Mutating an antibody against an anti-sigma factor antagonist

The target is an anti-sigma factor antagonist: MKIKEKIVDHIAVLTLSGKMMGGPETTALHDHIKGLIQDGIKKVVIDLGEVKWMNSSGMGVLMACMTTLSNEGGKLVLARVSEKVNSLLIITQLIKVFETYETVDRAVAALKE

The starting antibody Fv, numbered sequentially along each chain: VH: QVQLQESGPGLVKPSETLSLTCTVSGFLDDDYDYHWVRQAPGKGLEWLGVILVEGLARYNTPFTSRLTISVDTSKNQFSLKLSSVTAADTAVYYCARASGQGLDHWGQGTLVTVSS VL: EIVLTQSPDFQSVTPKEKVTITCRASQSVRNYLHWYQQKPDQSPKLLIKHASTLLSGIPSRFSGSGSGTDFTLTINSLEAEDAATYYCQQGHLLPFTFGQGTKLEIK

Structure prediction before any mutation:
């Protein structure tokens, strides 16, 4: 799993690619979020459009990232959620917890408010 | 094309455990989630629960105390156990799969009758 | 839980006519509403996913529309093999739920 970062108006857009299976490469996302908080960036878009696979453990890492940001007064939203990832959100009962957007631009706009 | 087939006893005594297995052709595909649905004679469809290949299961509320869904990837199977059955559990039981969309493949169904 | 109410419960229809079946949800299911056909002594068959997306191999006379709480299944020119019971199902929130079914007969 690879992370590409872009900063837009103090909002971090993290484009993920590959697999999110809850292993060390997936937990590196959480460490990346902690680093952003230390740099004063607390609004994050997770762009899932290039994630080929995710399991429930990978979803757990997303939850941990959201909780860490929320505890610091920040916010995490998801963009470009596939049908498979959406099904996983439903089955893990996280569909009501995460805010999801069809595009990165819509997700960024939502966080500027 | 994937095929699903239910197997298990067609007759179960009251208070005992109903046990069914669904065998999936090929392999249990991580891109899909696997469901149990039942239909009492002359009635509509009732969703029972879902399991992911990694073993996470969710159950319809009335069944949370009696229903267990499990998966065995080495056998390409997922299973249903429903404890403490009564005549109200008499139904055709279907296994099915989905990929975040409706249930796109179904087994043929197996009738389970709960009777003395 | 989300209750799905179909209308009508039963309809007797002449071949070649247009058939409309409705499904109303007790709260929004967005577009996570699916339609199934079940012929006597057969398993349900998925016809339409996400309100309007026709599955591969399903005849084009079937169509679906709607979002939120109000959904419609349409058969534009009914054929004899379409005699079946039709169910809507929501996949938006657990537990997944089905409508009570609509039985179509051919006159």
């Amino acid at each position: 799993m690879k992370i590409k970062e872009k900063i837009v108006d103090h909002i971090a857009v993290l484009t993920l690619s590959g697999k999110m299976m809850g292993g060390p490469e997936t937990t590196a996302l959480h460490d990346h979020i902690k680093g952003l908080i230390q740099d004063g960036i607390k609004k994050v878009v997770i762009d899932l459009g290039e994630v080929k696979w995710m399991n429930s453990s990978g979803m757990g890492v997303l939850m941990a990232c959201m909780t860490t940001l929320s505890n610091e007064g920040g916010k995490l939203v998801l963009a470009r959620v596939s049908e498979k990832v959406n099904s996983l959100l439903i089955i893990t009962q996280l569909i009501k917890v995460f805010e999801t957007y069809e595009t990165v631009d819509r997700a960024v706009a939502a966080l500027k408010e | 094309q994937v095929q699903l087939q239910e197997s298990g006893p067609g007759l179960v005594k009251p208070s005992e455990t109903l046990s069914l297995t669904c065998t999936v052709s090929g392999f249990l595909d991580d891109d899909y989630d696997y469901h149990w649905v039942r239909q009492a004679p002359g009635k509509g469809l009732e969703w029972l629960g879902v399991i992911l290949v990694e073993g996470l299961a969710r159950y319809n509320t009335p069944f949370t105390s009696r229903l267990t869904i499990s998966v065995d990837t080495s056998k390409n199977q997922f299973s249903l156990k429903l404890s403490s059955v009564t005549a109200a559990d008499t139904a055709v039981y279907y296994c099915a799969r989905a990929s975040g969309q409706g249930l796109d493949h179904w087994g043929q169904g197996t009738l389970v009758t709960v009777s003395s | 839980e989300i209750v799905l109410t179909q209308s009508p419960d039963f309809q007797s229809v002449t071949p070649k006519e247009k058939v409309t079946i409705t499904c109303r949800a007790s709260q929004s299911v967005r577009n996570y509403l699916h339609w199934y056909q079940q012929k006597p002594d057969q398993s349900p068959k998925l016809l339409i996913k996400h309100a309007s997306t026709l599955l591969s191999g399903i005849p084009s006379r079937f169509s679906g529309s709607g979002s939120g709480t109000d959904f419609t299944l349409t058969i534009n020119s009914l054929e004899a093999e379409d005699a079946a019971t039709y169910y809507c199902q929501q996949g938006h929130l657990l537990p997944f739920t089905f409508g009570q079914g609509t039985k179509l007969e051919i006159k």

All structures here, and all verdicts on whether a mutation helps, harms or preserves binding, come from computation rather than measurement.

1. What does heavy-chain D33S + light-chain Y32R do to the starting design? Computed binding goes up, and both mutations are kept. In CDR-H1, serine gives up the aspartate's hydrogen bond to target S87, which bonds to heavy-chain Q101 instead. In CDR-L1, arginine lies against target I90, whereas tyrosine hydrogen-bonds to target N86. Either mutation could account for the gain.

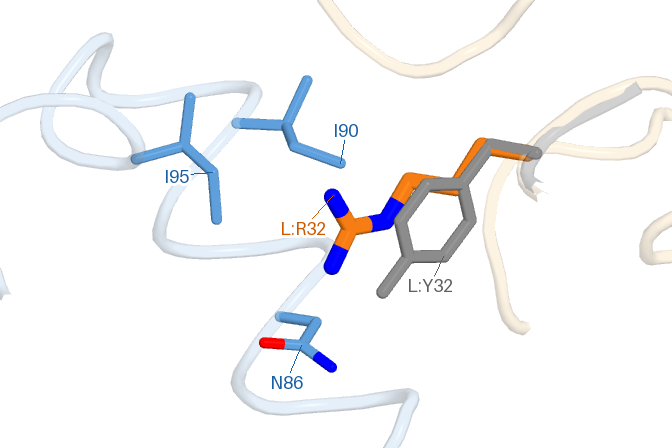
Light-chain Y32R, with the old side chain in gray, the new one in orange and target N86, I90 and I95 in blue. Only one of the repeated predictions is pictured each time, with dashes for its possible hydrogen bonds; only those that persist from model to model count as bonds in the text.

2. How does heavy-chain E54T + light-chain H50R compare with the best design so far? It is predicted to bind worse and is set aside. The CDR-H2 glutamate hydrogen-bonds to both the backbone and side chain of target S56, which threonine only grazes. In CDR-L2, arginine rests on target E83 as histidine does, but heavy-chain Q101 loses its hydrogen bonds to target E83 and S87.

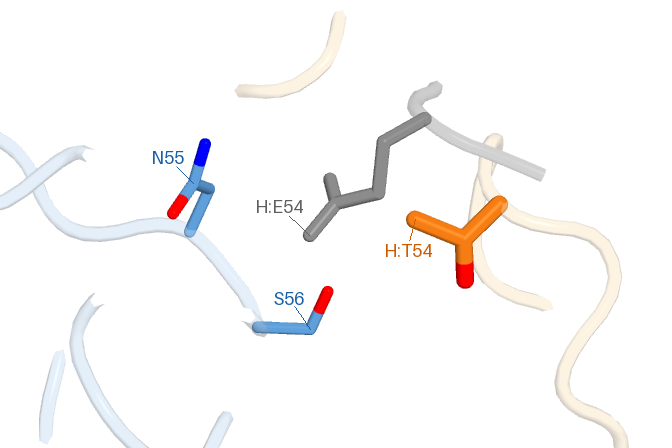
Heavy-chain E54T beside target N55 and S56.

3. What comes of heavy-chain D30E + E54D? Predicted affinity increases, and the pair is carried forward. Both mutations keep the negative charge while changing its reach. The longer E30 in CDR-H1 turns a faint contact with target W53 into packing and a hydrogen bond. The shorter D54 no longer leans on target N55 but retains both hydrogen bonds to target S56.

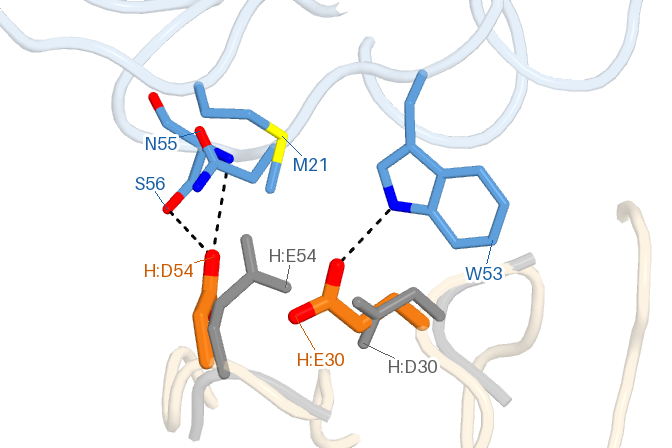
Heavy-chain D30E + E54D with target M21, W53, N55 and S56.

4. How does heavy-chain D31L + Q101R fare? Computed binding goes down sharply, so neither is kept. Leucine in CDR-H1 still touches target W53 but cannot make the aspartate's salt bridge to target K84. In CDR-H3, arginine trades the glutamine's hydrogen bonds to target E83 and S87 for one to N86. The added packing apparently fails to repay these lost polar pairings.

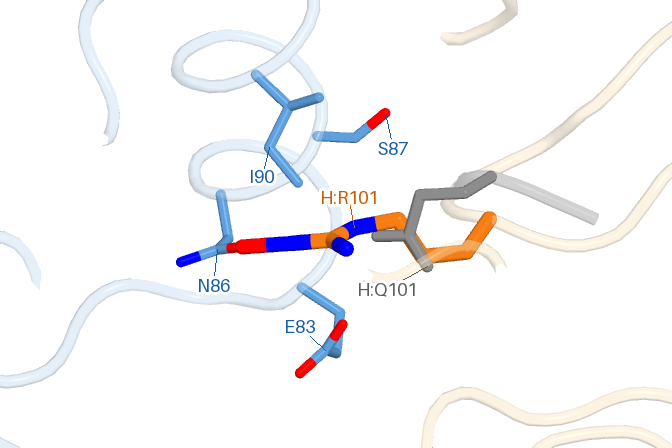
Heavy-chain Q101R near target E83, N86, S87 and I90.

5. What is the effect of heavy-chain D31E + L56H? The variant is inferior by the score and is dropped. Glutamate preserves the salt bridge to target K84, while position 56 in CDR-H2 shifts from target S56 to T92. New contacts appear elsewhere, but heavy-chain D54 loses its bond to the target S56 backbone, and heavy-chain Q101 and light-chain R32 both leave target I90. Those losses may outweigh the gains.

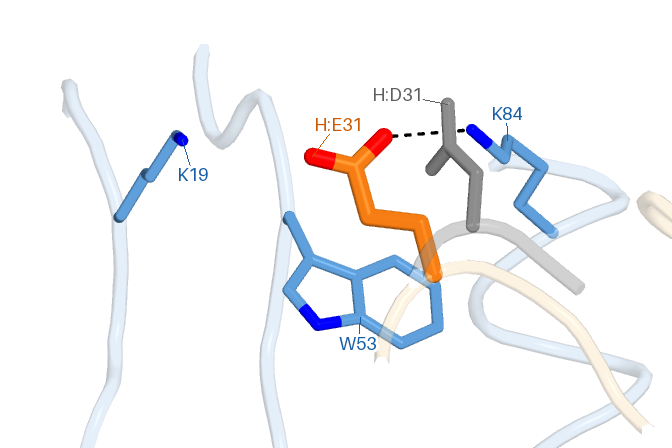
Heavy-chain D31E with target K19, W53 and K84.

6. What happens when two glycines are replaced, in heavy-chain G100A + light-chain G91E? Predicted affinity decreases, and the variant is discarded. Alanine in CDR-H3 gains contact with target E83, while glutamate in CDR-L3 merely brushes target I90. Heavy-chain Q101 and light-chain R32 lose their hold on that isoleucine. An acid beside a hydrophobic patch may be costly, though this pair cannot show which mutation is responsible.

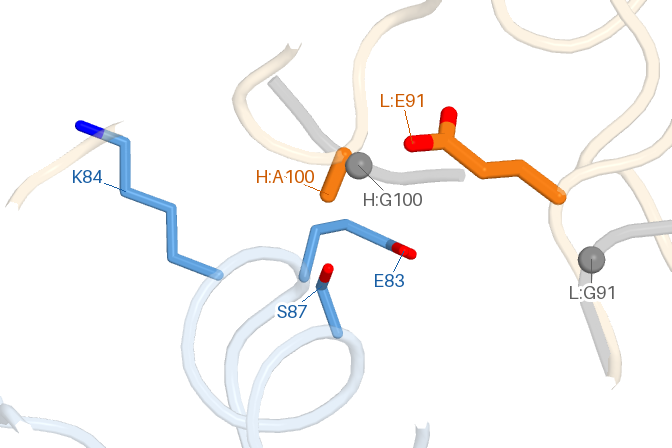
Heavy-chain G100A + light-chain G91E with target E83, K84 and S87.

7. Where does heavy-chain L52R + light-chain R32G lead? Computed binding goes down, leaving the best design so far unchanged. Arginine in CDR-H2 keeps the leucine's contact with target I91 and also reaches L88. Glycine, having no side chain, forfeits the salt bridge from light-chain R32 to target E83 and its packing against target I90, a plausible source of the decline.

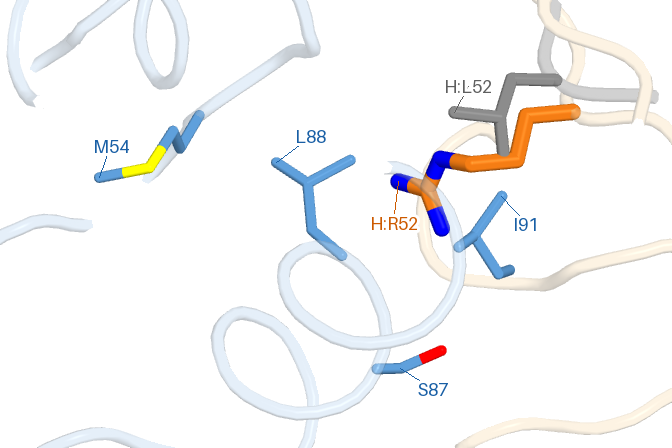
Heavy-chain L52R among target M54, S87, L88 and I91.

8. What about heavy-chain D54N + light-chain R32H? This variant is predicted to bind far worse and is not kept. Asparagine holds the side chain of target S56 but loses its backbone, perhaps because an amide has one accepting oxygen where a carboxylate has two. Histidine, shorter than arginine and mostly neutral, makes no salt bridge to target E83 and only skims I90.

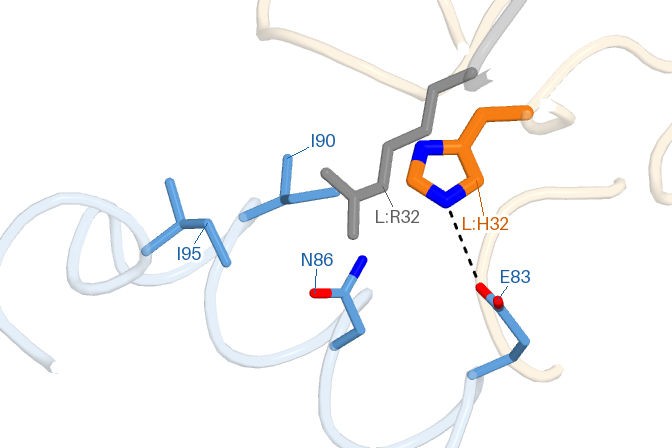
Light-chain R32H near target E83, N86, I90 and I95.

9. How does the design respond to light-chain L93I + L94Y? Predicted affinity decreases steeply, and the leucines stay. These CDR-L3 residues ordinarily rest on target K96 and I91, respectively. The variant cannot be placed reliably on the target, so there are no new contacts to explain the result.

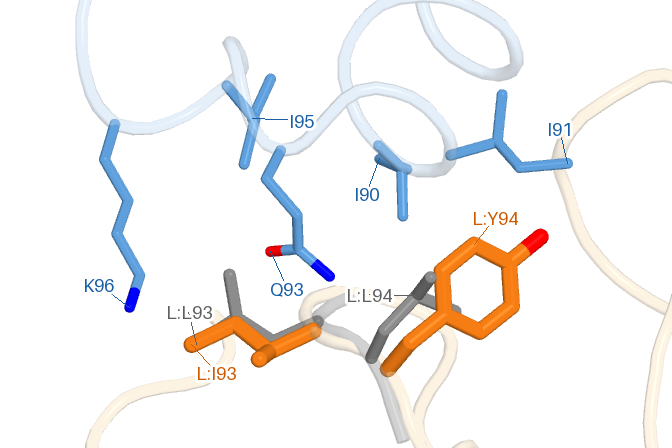
Light-chain L93I + L94Y with target I90, I91, Q93, I95 and K96.

10. What does heavy-chain G100D + light-chain L94N bring? It is far inferior by the score and is set aside. Polar asparagine loses the leucine's packing against target I91. The new aspartate sits near target E83, where like charges may repel, and the salt bridge between heavy-chain D31 and target K84 disappears. Both mutations could contribute.

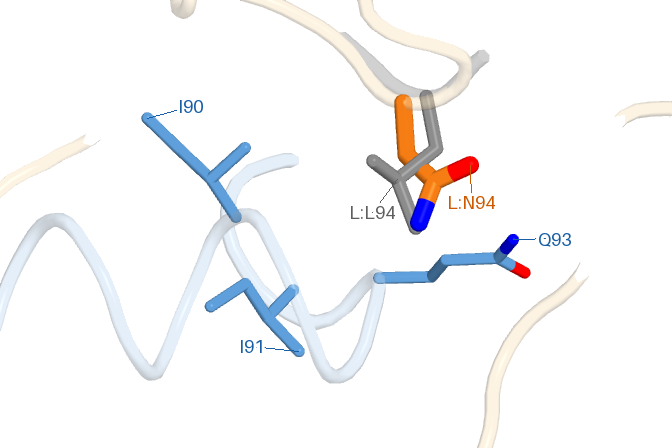
Light-chain L94N beside target I90, I91 and Q93.

11. What follows from trimming two side chains with heavy-chain S33A + V50A? Computed binding goes down, and neither alanine is adopted. Position 33 hardly reaches target I91 either way. Valine in CDR-H2 does sit against that isoleucine, and alanine nearly loses touch with it, suggesting that position 50 needs some hydrophobic bulk.

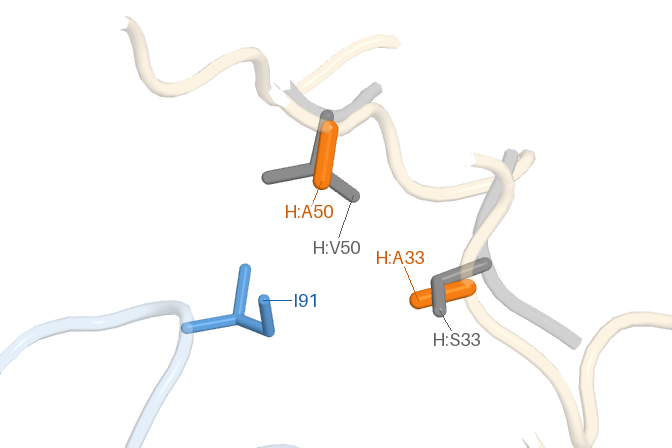
Heavy-chain S33A + V50A next to target I91.

12. How does light-chain R32K perform alone? It is predicted to bind worse, so arginine remains. Lysine keeps the positive charge, yet loses both the salt bridge to target E83 and the packing against I90, leaving a faint touch on target N86. Charge alone seems insufficient here; arginine's reach and broad guanidinium group probably let it serve both partners.

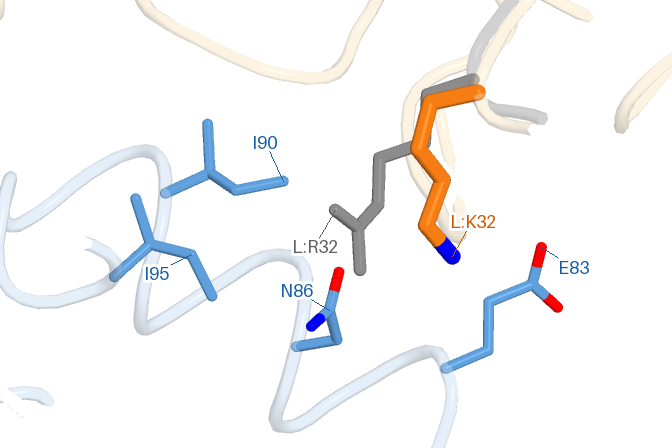
Light-chain R32K with target E83, N86, I90 and I95.

13. What does heavy-chain E30M do? Predicted affinity stays about the same, and glutamate is retained. Methionine gives up the hydrogen bond and packing with target W53 and settles against target M21. The hydrophobic contact may compensate, or this position may simply contribute little.

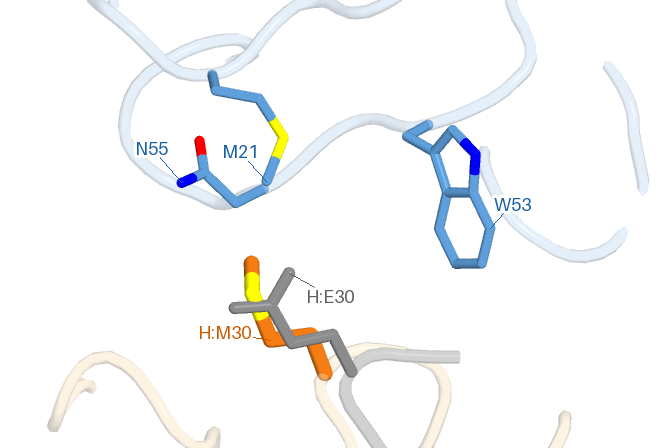
Heavy-chain E30M near target M21, W53 and N55.

14. How does heavy-chain D54Y + Q101N turn out? Predicted affinity decreases, and the pair is dropped. Tyrosine lies against target S56 without either of the aspartate's hydrogen bonds. Asparagine, one carbon shorter than glutamine, still bonds to target E83 but loses S87 and I90. Both sites appear sensitive to where their polar groups end up.

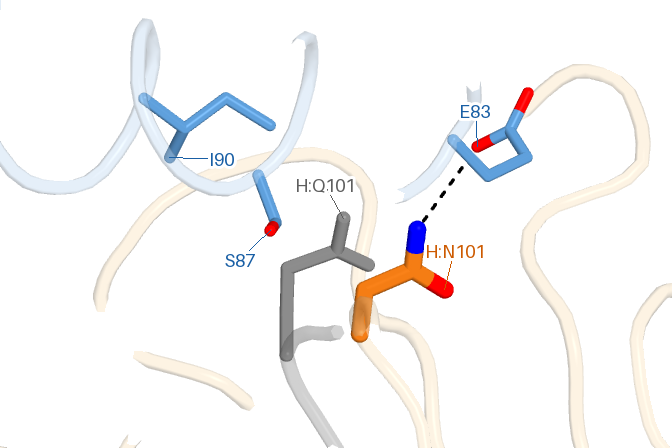
Heavy-chain Q101N beside target E83, S87 and I90.

15. What results from heavy-chain E30I + R58I? The variant is inferior by the score and goes no further. Isoleucine 30 stays against target W53 but cannot hydrogen-bond to it. Position 58 in CDR-H2 only grazes the target around I91 and Q93, before and after. Since E30M loses the same hydrogen bond at no clear cost, the contacts do not readily explain this decline.

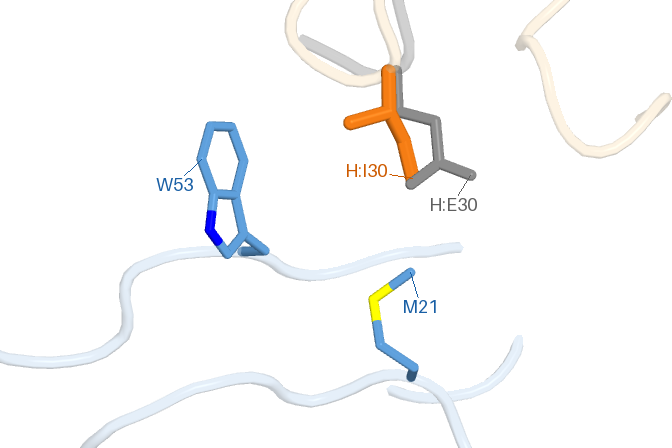
Heavy-chain E30I with target M21 and W53.

16. What is the effect of heavy-chain G100L? Computed binding goes up, making this the best design so far. Glycine scarcely meets target S87, whereas leucine lies against target E83 and K84, probably along the carbon stretches of those charged side chains. The backbone of neighboring heavy-chain S99 also gains a hydrogen bond to target K84. As the only mutation, leucine earns the credit.

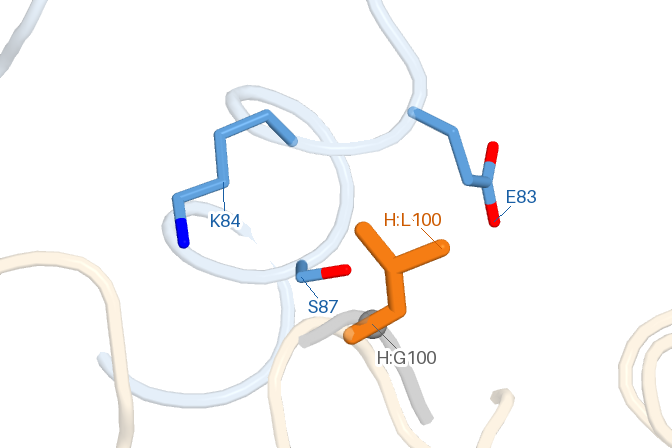
Heavy-chain G100L near target E83, K84 and S87.

17. What happens with heavy-chain Y32F? The score is essentially level, and tyrosine stays. This CDR-H1 residue has only a slight contact with target K84, and phenylalanine has no stable one. Heavy-chain L56 also slips off target S56. Neither that contact nor the tyrosine hydroxyl appears to matter much.

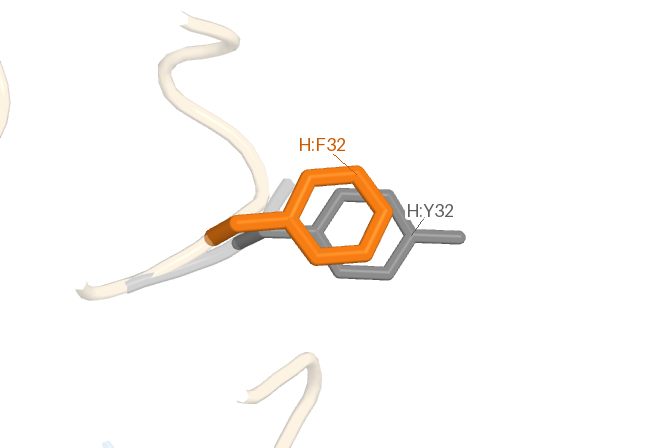
Heavy-chain Y32F, with no target residue close enough to be drawn.

18. How does heavy-chain L100Y fare? It is predicted to bind about equally well, so leucine is kept. Tyrosine covers the same target residues, E83 and K84, although light-chain L94 loses contact with target I90. The site seems to accept either an aliphatic or an aromatic surface.

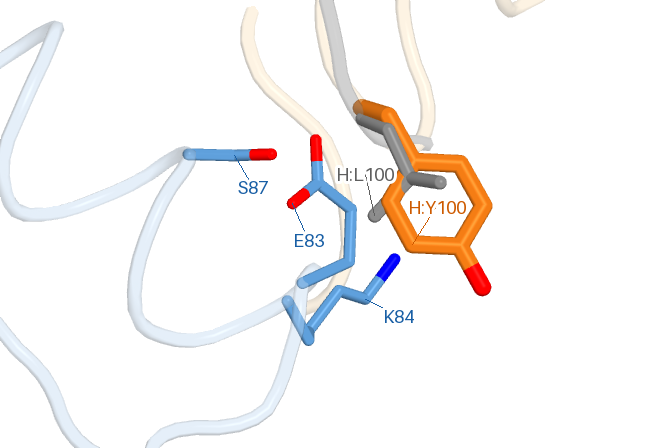
Heavy-chain L100Y near target E83, K84 and S87.

The best design overall is variant 16, carrying heavy-chain D30E + D33S + E54D + G100L and light-chain Y32R. It is predicted to bind far better than the starting design, and its interface is modelled with confidence.

Its sequence: VH: QVQLQESGPGLVKPSETLSLTCTVSGFLDEDYSYHWVRQAPGKGLEWLGVILVDGLARYNTPFTSRLTISVDTSKNQFSLKLSSVTAADTAVYYCARASLQGLDHWGQGTLVTVSS VL: EIVLTQSPDFQSVTPKEKVTITCRASQSVRNRLHWYQQKPDQSPKLLIKHASTLLSGIPSRFSGSGSGTDFTLTINSLEAEDAATYYCQQGHLLPFTFGQGTKLEIK

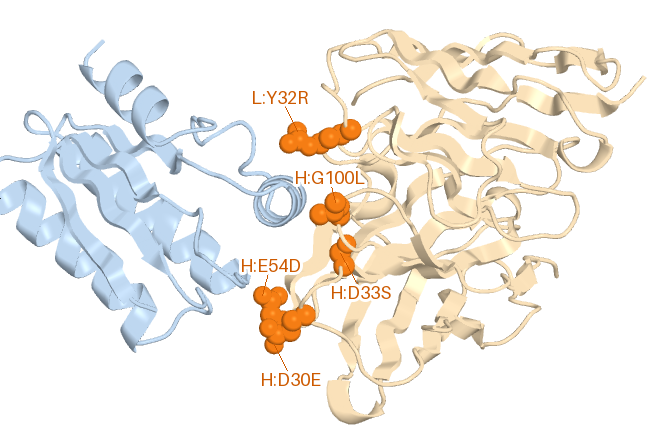
The final complex, with the target in pale blue, the antibody in pale orange and side chains that differ from the start as orange spheres.

What does this target want from a binder? Along its helix from E83 to I91, the predictions favor polar partners at one end and hydrophobic ones at the other. Single mutations give the clearest evidence: arginine at light-chain 32, spanning target E83 and I90, and a large uncharged residue such as leucine or tyrosine at heavy-chain 100, covering target E83 and K84.

Paired mutations suggest the rest, with less certainty. The predictions favor heavy-chain D31 beside target K84, heavy-chain Q101 bonding to target E83 and S87, and an acid at heavy-chain 54 for target S56. Heavy-chain V50 and L52 and light-chain L94 supply hydrophobic cover around target I90 and I91, as does the untested light-chain F96. Heavy-chain 30 tolerates methionine, and heavy-chain 32 phenylalanine.

The predictions disfavor replacing light-chain R32, even with lysine. They also go against variants that neutralize heavy-chain 54, replace heavy-chain Q101, shrink heavy-chain V50, make light-chain 94 polar, or put an acid at heavy-chain 100 or light-chain 91.